# Mutating a minibinder against a sarcosine oxidase gamma subunit

The target was a Rhodobacterales protein of the sarcosine oxidase gamma subunit family.

Target sequence: MAEYRLTSEEFLNGYQAQFGPISLREISDICMVSMAVPLAEEQAVQKALKAGFGIDMPDIGQSQCAAPLDSRVLRMGLDQMFVLFPRAQNIGRAEQQIKTLMKSAVYTTDQSHNWVGLEISGPGCRSALERICPIDLHPERFAIDAVARTQMEHLGTIILCVDHETYWLFSASSSAKSFLHALETSIHNVQ

Starting binder sequence: SEYSEYFLIFAEGAIEGLRKYPDEVSLEEILEIFEEFLKEDLGVEDEELEKIIKEFKEYVEENL

This is the structural model for those sequences.
Amino acid sequence: MAEYRLTSEEFLNGYQAQFGPISLREISDICMVSMAVPLAEEQAVQKALKAGFGIDMPDIGQSQCAAPLDSRVLRMGLDQMFVLFPRAQNIGRAEQQIKTLMKSAVYTTDQSHNWVGLEISGPGCRSALERICPIDLHPERFAIDAVARTQMEHLGTIILCVDHETYWLFSASSSAKSFLHALETSIHNVQ
Amino acid sequence: SEYSEYFLIFAEGAIEGLRKYPDEVSLEEILEIFEEFLKEDLGVEDEELEKIIKEFKEYVEENL
């Protein structure tokens, strides 16, 4: 049966729009896997990241790109990390692939179906985000690779700075249309 | 080979880890990780397992 033919995570049908200098698009080709750090196992997790991903453990509120899987490891809290990597790099079950690279030092869960992703970029995008988000996004306080959990119009949101004036935003996939509407409205209001 | 993408993914991580953290990462430990993956996730056993692990070790060593 073809139930797995819906493996694409297009909750917004591949949304893409341009609002003057600001671009907004759905991120639809990314796997997301959570990694939970077991109590008192931080050293084992650090060793696994070095051996499996060639990186040190990111500080809380930071992310780090890694060559394996063309991935990015986000550290959201003391014991919580996400790994983002292209769907094209997923050969089997995403969470098992990550668990094996981590030498089973973490508990893994596939999060790809739980989150809708949007990329906002271009001059003025920070102003649009700051209208609806309490985080100070000034580059000195929220630099490239910075990540945080916050709220945007009462929707729980993960915000990640991936490049100059370029942010990836993730919210509950069940709220995808409300999330998109909040961003569209804010972009409109700074234009 | 049916394992070629996994081979390269694990090798890339190994090379990066060994280059950046030579005092904290050992090739022997990396071989254990890859061997466990081949056995548990892909069902590779016996002579084929030994062959793949030998090739992996040689590849990583040649690219350090």
């Amino acid at each position: 049966m073809a139930e797995y033919r819906l493996t694409s995570e297009e909750f917004l049908n591949g949304y893409q729009a341009q609002f003057g200098p600001i671009s907004l698009r759905e991120i639809s080709d990314i796997c997301m896997v959570s990694m939970a750090v077991p109590l008192a196992e931080e050293q084992a997790v650090q060793k696994a990241l070095k051996a499996g991903f060639g990186i040190d453990m990111p500080d809380i509120g930071q992310s780090q790109c890694a060559a394996p899987l063309d991935s990015r490891v986000l550290r959201m809290g003391l014991d919580q990390m996400f790994v983002l990597f292209p769907r094209a790099q997923n050969i089997g079950r995403a969470e098992q692939q990550i668990k094996t690279l981590m030498k089973s030092a973490v508990y893994t869960t596939d999060q790809s179906h739980n989150w809708v992703g949007l990329e906002i970029s271009g001059p003025g995008c920070r102003s649009a985000l700051e209208r609806i988000c309490p985080i100070d996004l000034h580059p000195e306080r929220f630099a490239i690779d910075a990540v945080a959990r916050t709220q945007m119009e009462h929707l729980g949101t993960i915000i990640l700075c991936v490049d100059h004036e370029t942010y990836w935003l993730f919210s509950a996939s069940s709220s995808a249309k409300s999330f998109l509407h909040a961003l569209e409205t804010s972009i409109h209001n700074v234009q | 080979s049916e394992y070629s993408e996994y081979f390269l993914i694990f090798a890339e991580g190994a090379i990066e880890g060994l280059r950046k953290y030579p005092d904290e990462v050992s090739l022997e430990e990396i071989l254990e990780i890859f061997e466990e993956f081949l056995k548990e996730d892909l069902g590779v056993e016996d002579e084929e397992l030994e062959k793949i692990i030998k090739e992996f070790k040689e590849y990583v060593e040649e690219n350090l």

All structures and binding effects described here came from computation rather than measurement.

## 1. E12L

E12L, in the binder's first helix, was predicted to leave binding about the same. The glutamate had rested against target A67, whereas leucine only grazed it, so the more hydrophobic side chain apparently found little to bury itself against. The starting design remained the parent sequence, the background for the next mutant.

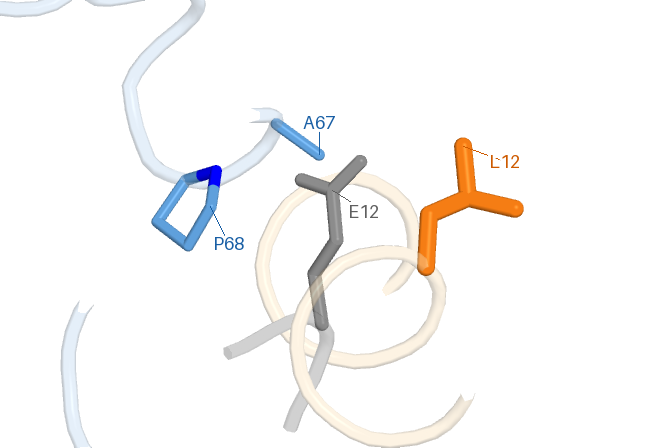
E12L near target A67 and P68, with the old side chain in gray, the new one in orange and target residues in blue. The close-ups each come from a single predicted structure, whose polar contacts are dashed; some don't hold up in repeat predictions, and the text doesn't count them.

## 2. E16V+V25L

The double mutant E16V+V25L was computed to be roughly neutral. In helix 1, binder E16 had brushed target G54 and A67, while valine made no lasting contact. In the binder's loop, L25 lay against target K50 and A51 just as valine had, finding no new partner for its extra carbon. Neither mutation was kept.

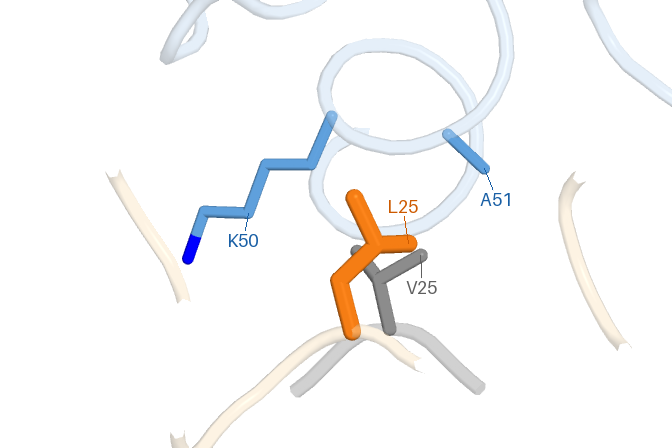
V25L beside target K50 and A51.

## 3. E5F+G13F

E5F+G13F was predicted to weaken binding. Both positions lay in helix 1, where E5 had lightly touched target I91 and G13 had skimmed target A51, G54 and P68. The mutant could not be placed reliably on the target. A ring may not have fitted where glycine sat, but the two mutations were not separated, and both were dropped.

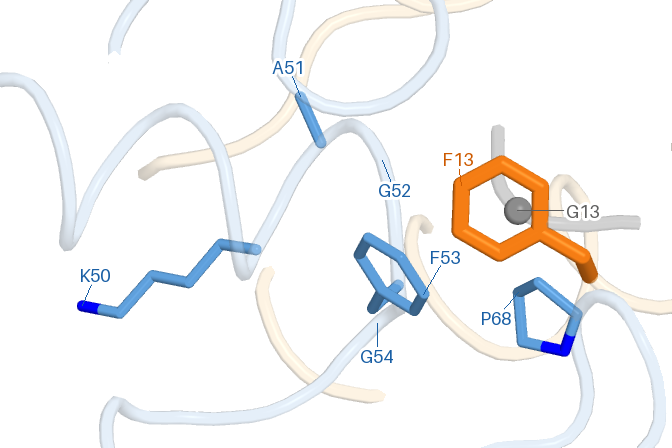
G13F among target K50, A51, G52, F53, G54 and P68.

## 4. F10I+E16A

F10I+E16A was predicted to boost binding greatly. In helix 1, F10 had leaned on target L101, and the smaller isoleucine met T100 instead. Alanine at binder position 16 only grazed target F53 and G54. Elsewhere, binder I9 gained contact with target I91, binder E12 with target P68, and binder Y21 with target G54.

Trimming these side chains may have let the helix settle more snugly, although neither mutation could be credited alone. This mutant became the parent sequence.

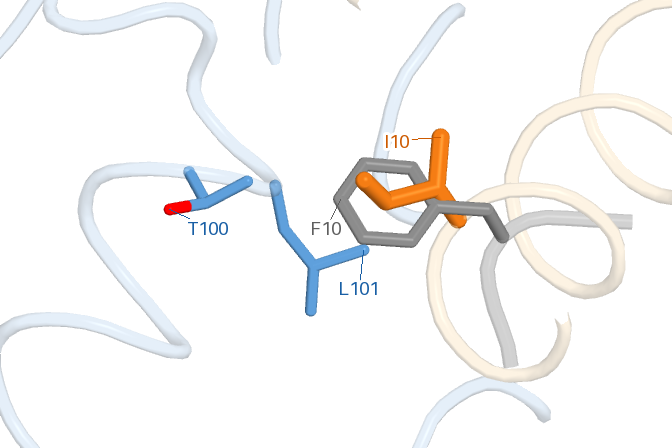
F10I next to target T100 and L101.

## 5. E5Y

The E5Y mutant was expected to be a weaker binder. Tyrosine preserved the glutamate's packing against target I91 and added contact with Q89, including hydrogen bonding. However, binder I9 lost its contacts with target I91 and L101. New polar interactions plausibly failed to repay that loss of hydrophobic packing, and the parent sequence kept E5.

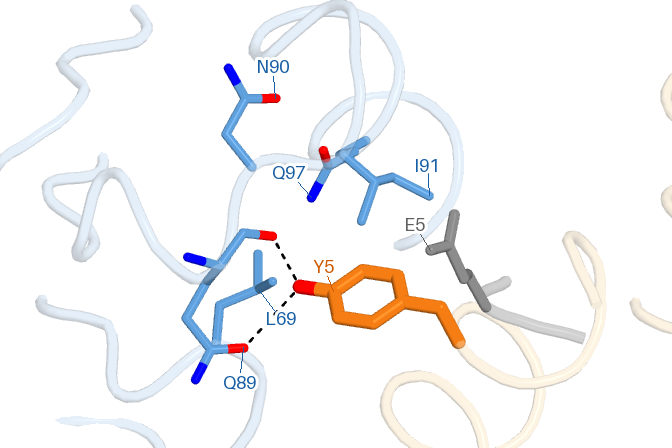
E5Y with target L69, Q89, N90, I91 and Q97.

## 6. G17E

G17E was computed to be highly unfavorable. This helix 1 glycine had sat lightly against target K50 and G54, and no dependable bound arrangement emerged for the mutant. Glutamate can pair with lysine, but here there was probably too little room for a long, charged side chain. Glycine stayed.

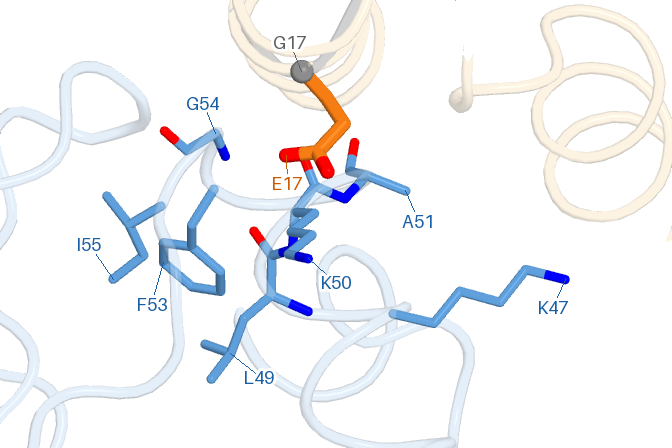
G17E, overlaid on the parent's pose, near target K47, K50, A51, F53 and G54.

## 7. V25K

V25K was predicted to diminish binding sharply and was discarded. The loop valine had nestled against target K50 and A51, while the mutant's position on the target was uncertain. Lysine likely spoiled a nonpolar contact while bringing positive charge close to target K47 and K50.

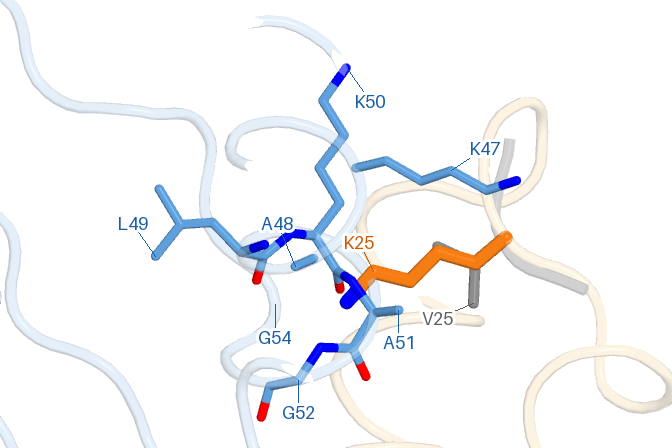
V25K, overlaid on the parent's pose, near target K47, K50 and A51.

## 8. I33H

I33H, in the binder's second helix, was predicted to strengthen binding. Both isoleucine and histidine lay against target K103, so the contacts did not explain the gain. A polar ring may simply be a better neighbor for lysine than a purely hydrocarbon side chain. H33 joined the parent sequence.

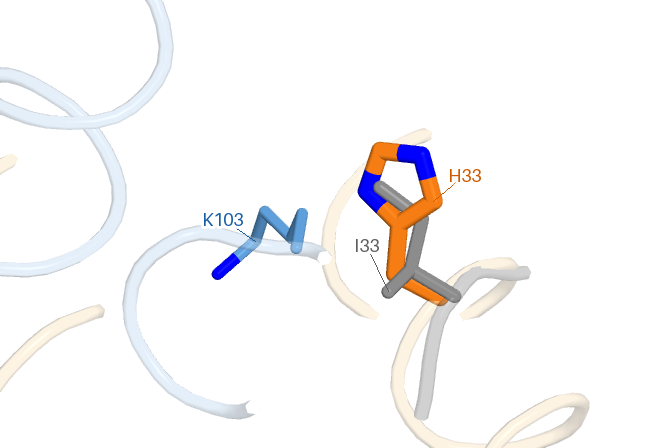
I33H beside target K103.

## 9. S4E

S4E was computed to be favorable and was carried forward. Neither residue at this helix 1 position made a persistent contact with the target. Elsewhere, binder I30 gained packing against target A51, and binder I9 lost it against target I91. The benefit was presumably indirect, perhaps because glutamate stabilizes the beginning of a helix.

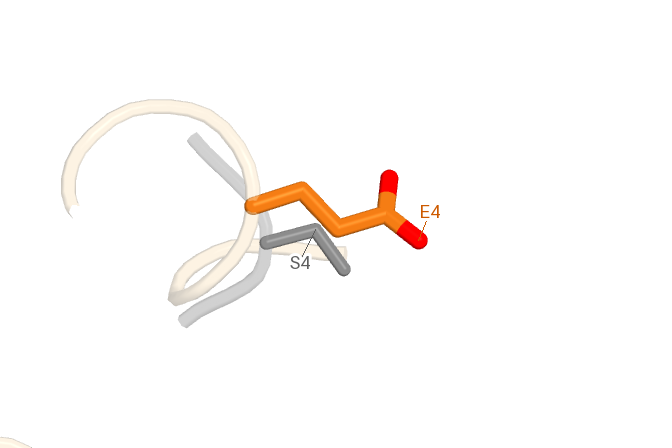
S4E, with no target residue close enough to be drawn.

## 10. E24A

With E24A, the design was expected to be a much weaker binder. The loop glutamate had lain alongside target K50 and formed a salt bridge with it. Alanine scarcely reached that lysine, and the binder shifted on the target. The charge pair therefore seemed to help hold the binder in place, and E24 was retained.

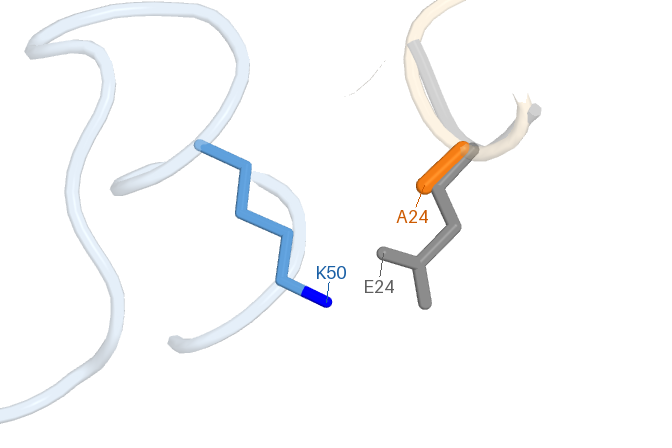
E24A next to target K50.

## 11. Y6R

Y6R was predicted to diminish binding. From helix 1, tyrosine had spread across target Q96, Q97 and T100, whereas arginine engaged only Q96, through packing and a hydrogen bond. Binder D41 lost its own hydrogen bond to target Q96, and binder I30 lost contact with target A51. A broad ring apparently covered this target helix better than a flexible cation, and Y6 stayed.

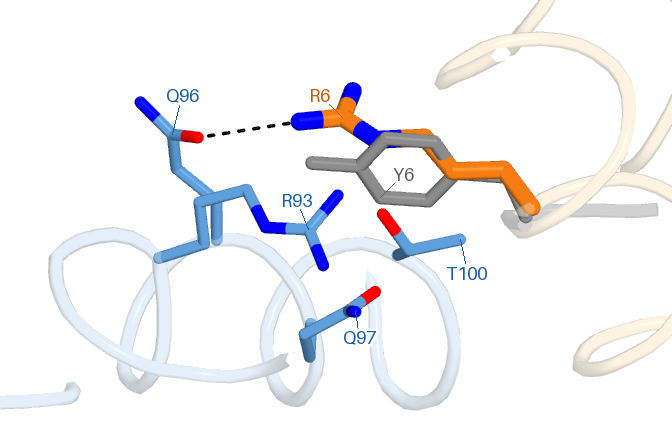
Y6R with target R93, Q96, Q97 and T100.

## 12. E2D+I9Y

Predicted binding was essentially unchanged by E2D+I9Y. In helix 1, neither acid at position 2 engaged the target steadily, and Y9 met the same target residues as isoleucine: L69, Q97 and L101. Binder Y6 lost contact with target Q97, and binder I30 with target A51. The ring seemed to be accommodated without clear benefit, and the parent sequence stood.

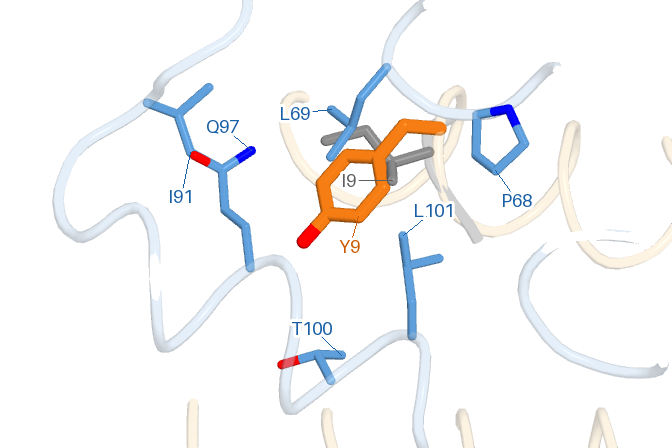
I9Y among target P68, L69, I91, Q97, T100 and L101.

## 13. A16I

A16I was computed to be unfavorable. Isoleucine pressed against target G54, which alanine had only brushed. Binder I9 and I30 gained packing against target I91 and K103, respectively, and binder K20 hydrogen-bonded to the backbone of target G54. Binder E12, however, lost contact with target P68. The added bulk may have seated helix 1 less well despite the new contacts, and alanine was kept.

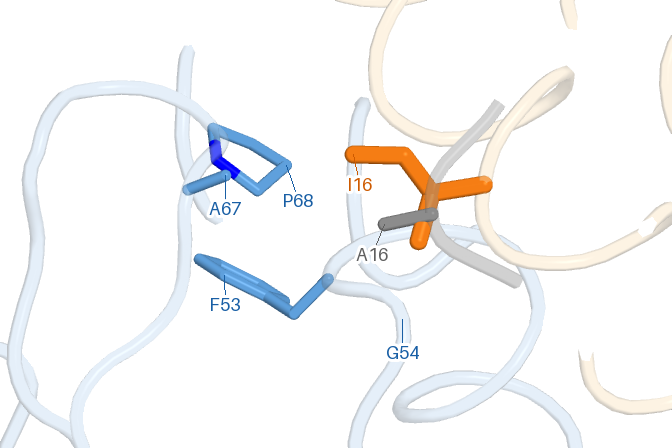
A16I near target F53, G54, A67 and P68.

## 14. Y6S+K20M

Together, Y6S+K20M were predicted to weaken binding. Serine gave up the tyrosine's coverage of target Q96, Q97 and T100 and merely grazed I91. Farther along helix 1, M20 touched target G54 as faintly as lysine had. Loss of the ring was the likelier cause, in line with Y6R, though K20M was not tested alone. Neither was adopted.

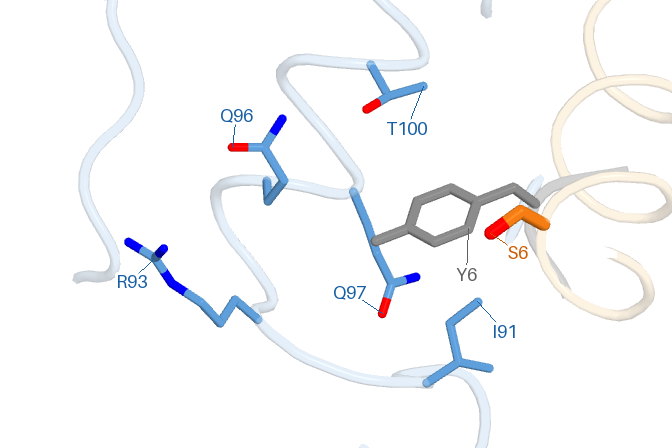
Y6S with target I91, R93, Q96, Q97 and T100.

## 15. H33I

The reversion H33I was predicted to weaken binding greatly. Again both side chains rested against target K103, and the contacts left the large effect unexplained. Its direction agreed with mutant 8, supporting a preference for histidine at this helix 2 position. H33 remained in the parent sequence.

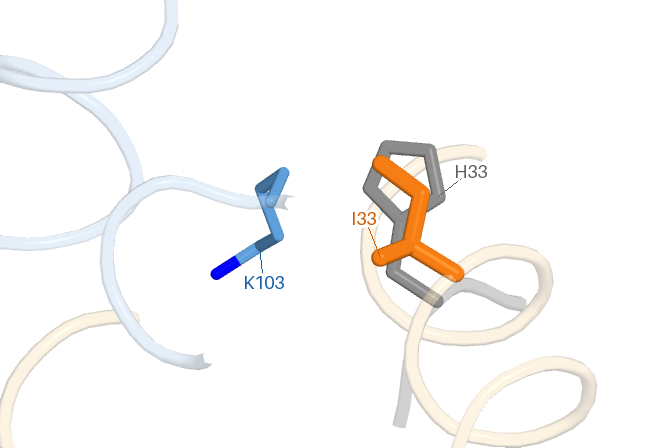
H33I beside target K103.

## 16. E2R

E2R was expected to give a weaker binder and was not kept. Neither side chain held a stable target contact, and the only change, new packing of binder I9 against target I91, did not account for the result. Positive charge may have been poorly suited to the start of helix 1, or repelled by target R93.

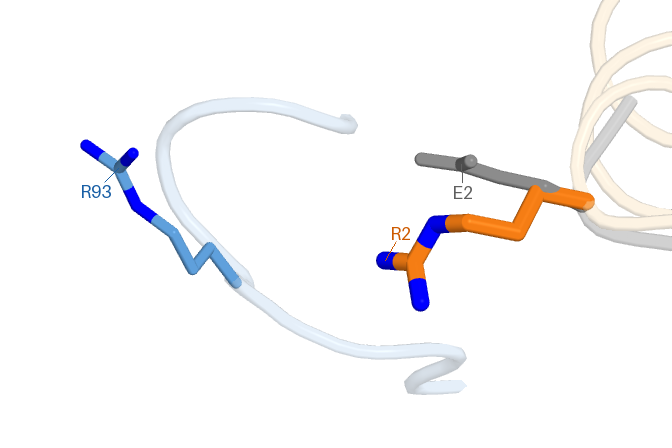
E2R and target R93.

## 17. G13W+V25W

G13W+V25W was computed to be strongly unfavorable. In helix 1, G13 had skimmed the target from K50 through G54, as well as P68, while loop residue V25 had rested on target K50 and A51. The mutant had no trustworthy placement. Crowding by either tryptophan was plausible, and at position 13 it would fit with mutant 3. Both mutations were dropped.

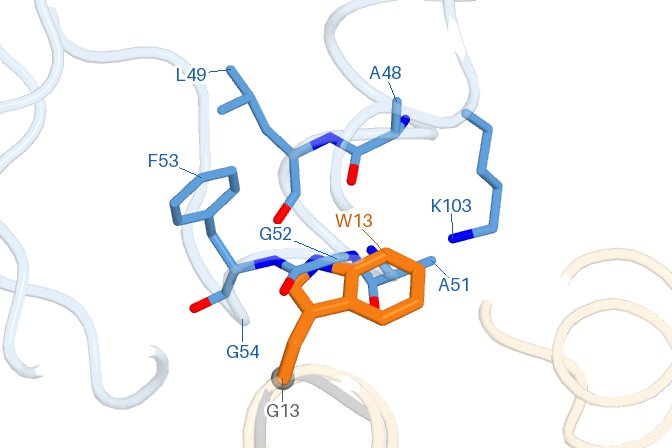
G13W, overlaid on the parent's pose, near target A51, G52, F53, G54 and K103.

## 18. E12G

E12G was predicted to diminish binding and was set aside. Glycine lost most of the glutamate's contact with target P68, and binder I30 parted from target A51, although binder I9, I10 and A16 gained packing. Since leucine had been tolerated here in the starting design, the cost may have reflected a missing side chain or a more flexible helix 1, rather than lost charge.

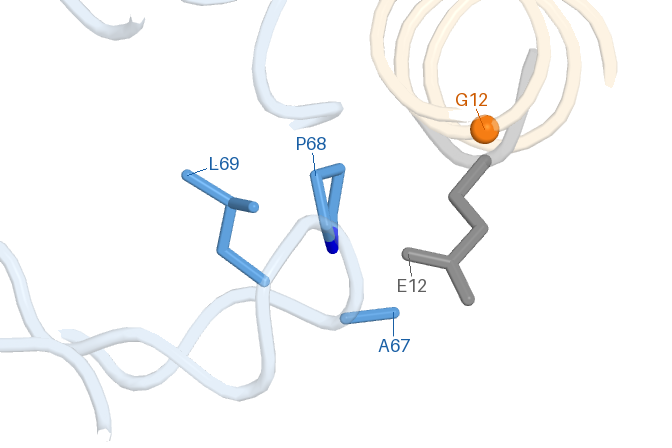
E12G near target A67, P68 and L69.

## The best design and what the predictions favored

The best design carried S4E+F10I+E16A+I33H and was expected to be a much stronger binder than the starting design, with a confidently modelled interface.

Final binder sequence: SEYEEYFLIIAEGAIAGLRKYPDEVSLEEILEHFEEFLKEDLGVEDEELEKIIKEFKEYVEENL

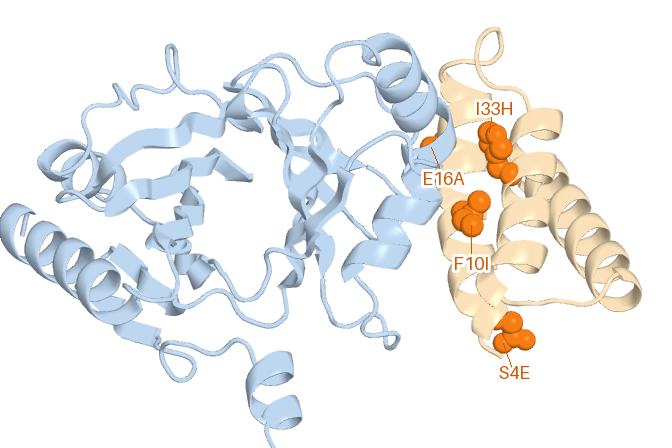
The final complex, with the target in pale blue, the binder in pale orange and side chains that differ from the start as orange spheres.

Along binder helix 1, the predictions favored a broad aromatic residue at position 6, covering target Q96, Q97 and T100. They accepted isoleucine or tyrosine at position 9, against target L69, Q97 and L101. Isoleucine at 10, against target T100, was strongly favored in combination with alanine at 16. Binder E5 and E12 packed against target I91 and P68, while positions 13 and 17 were best left as glycine where the helix passed close to the target.

In the binder's loop, the predictions favored an acid at 24 to pair with target K50, and a modest aliphatic residue at 25 against target K50 and A51. In helix 2 they preferred histidine at 33, beside target K103. Binder Y21, E29, I30, F37 and D41 also contributed to the modelled interface, meeting target D56, K47, A51, T100 and Q96, respectively, but were never varied. Away from the interface, acidic residues suited binder positions 2 and 4.

The predictions argued against bulk at binder positions 13, 16 and 17, tyrosine at 5, positive charge at 2, 6 and 25, and cutting back the side chains at 6, 12 and 24. The evidence at position 13, and for shortening position 6, came only from double mutants.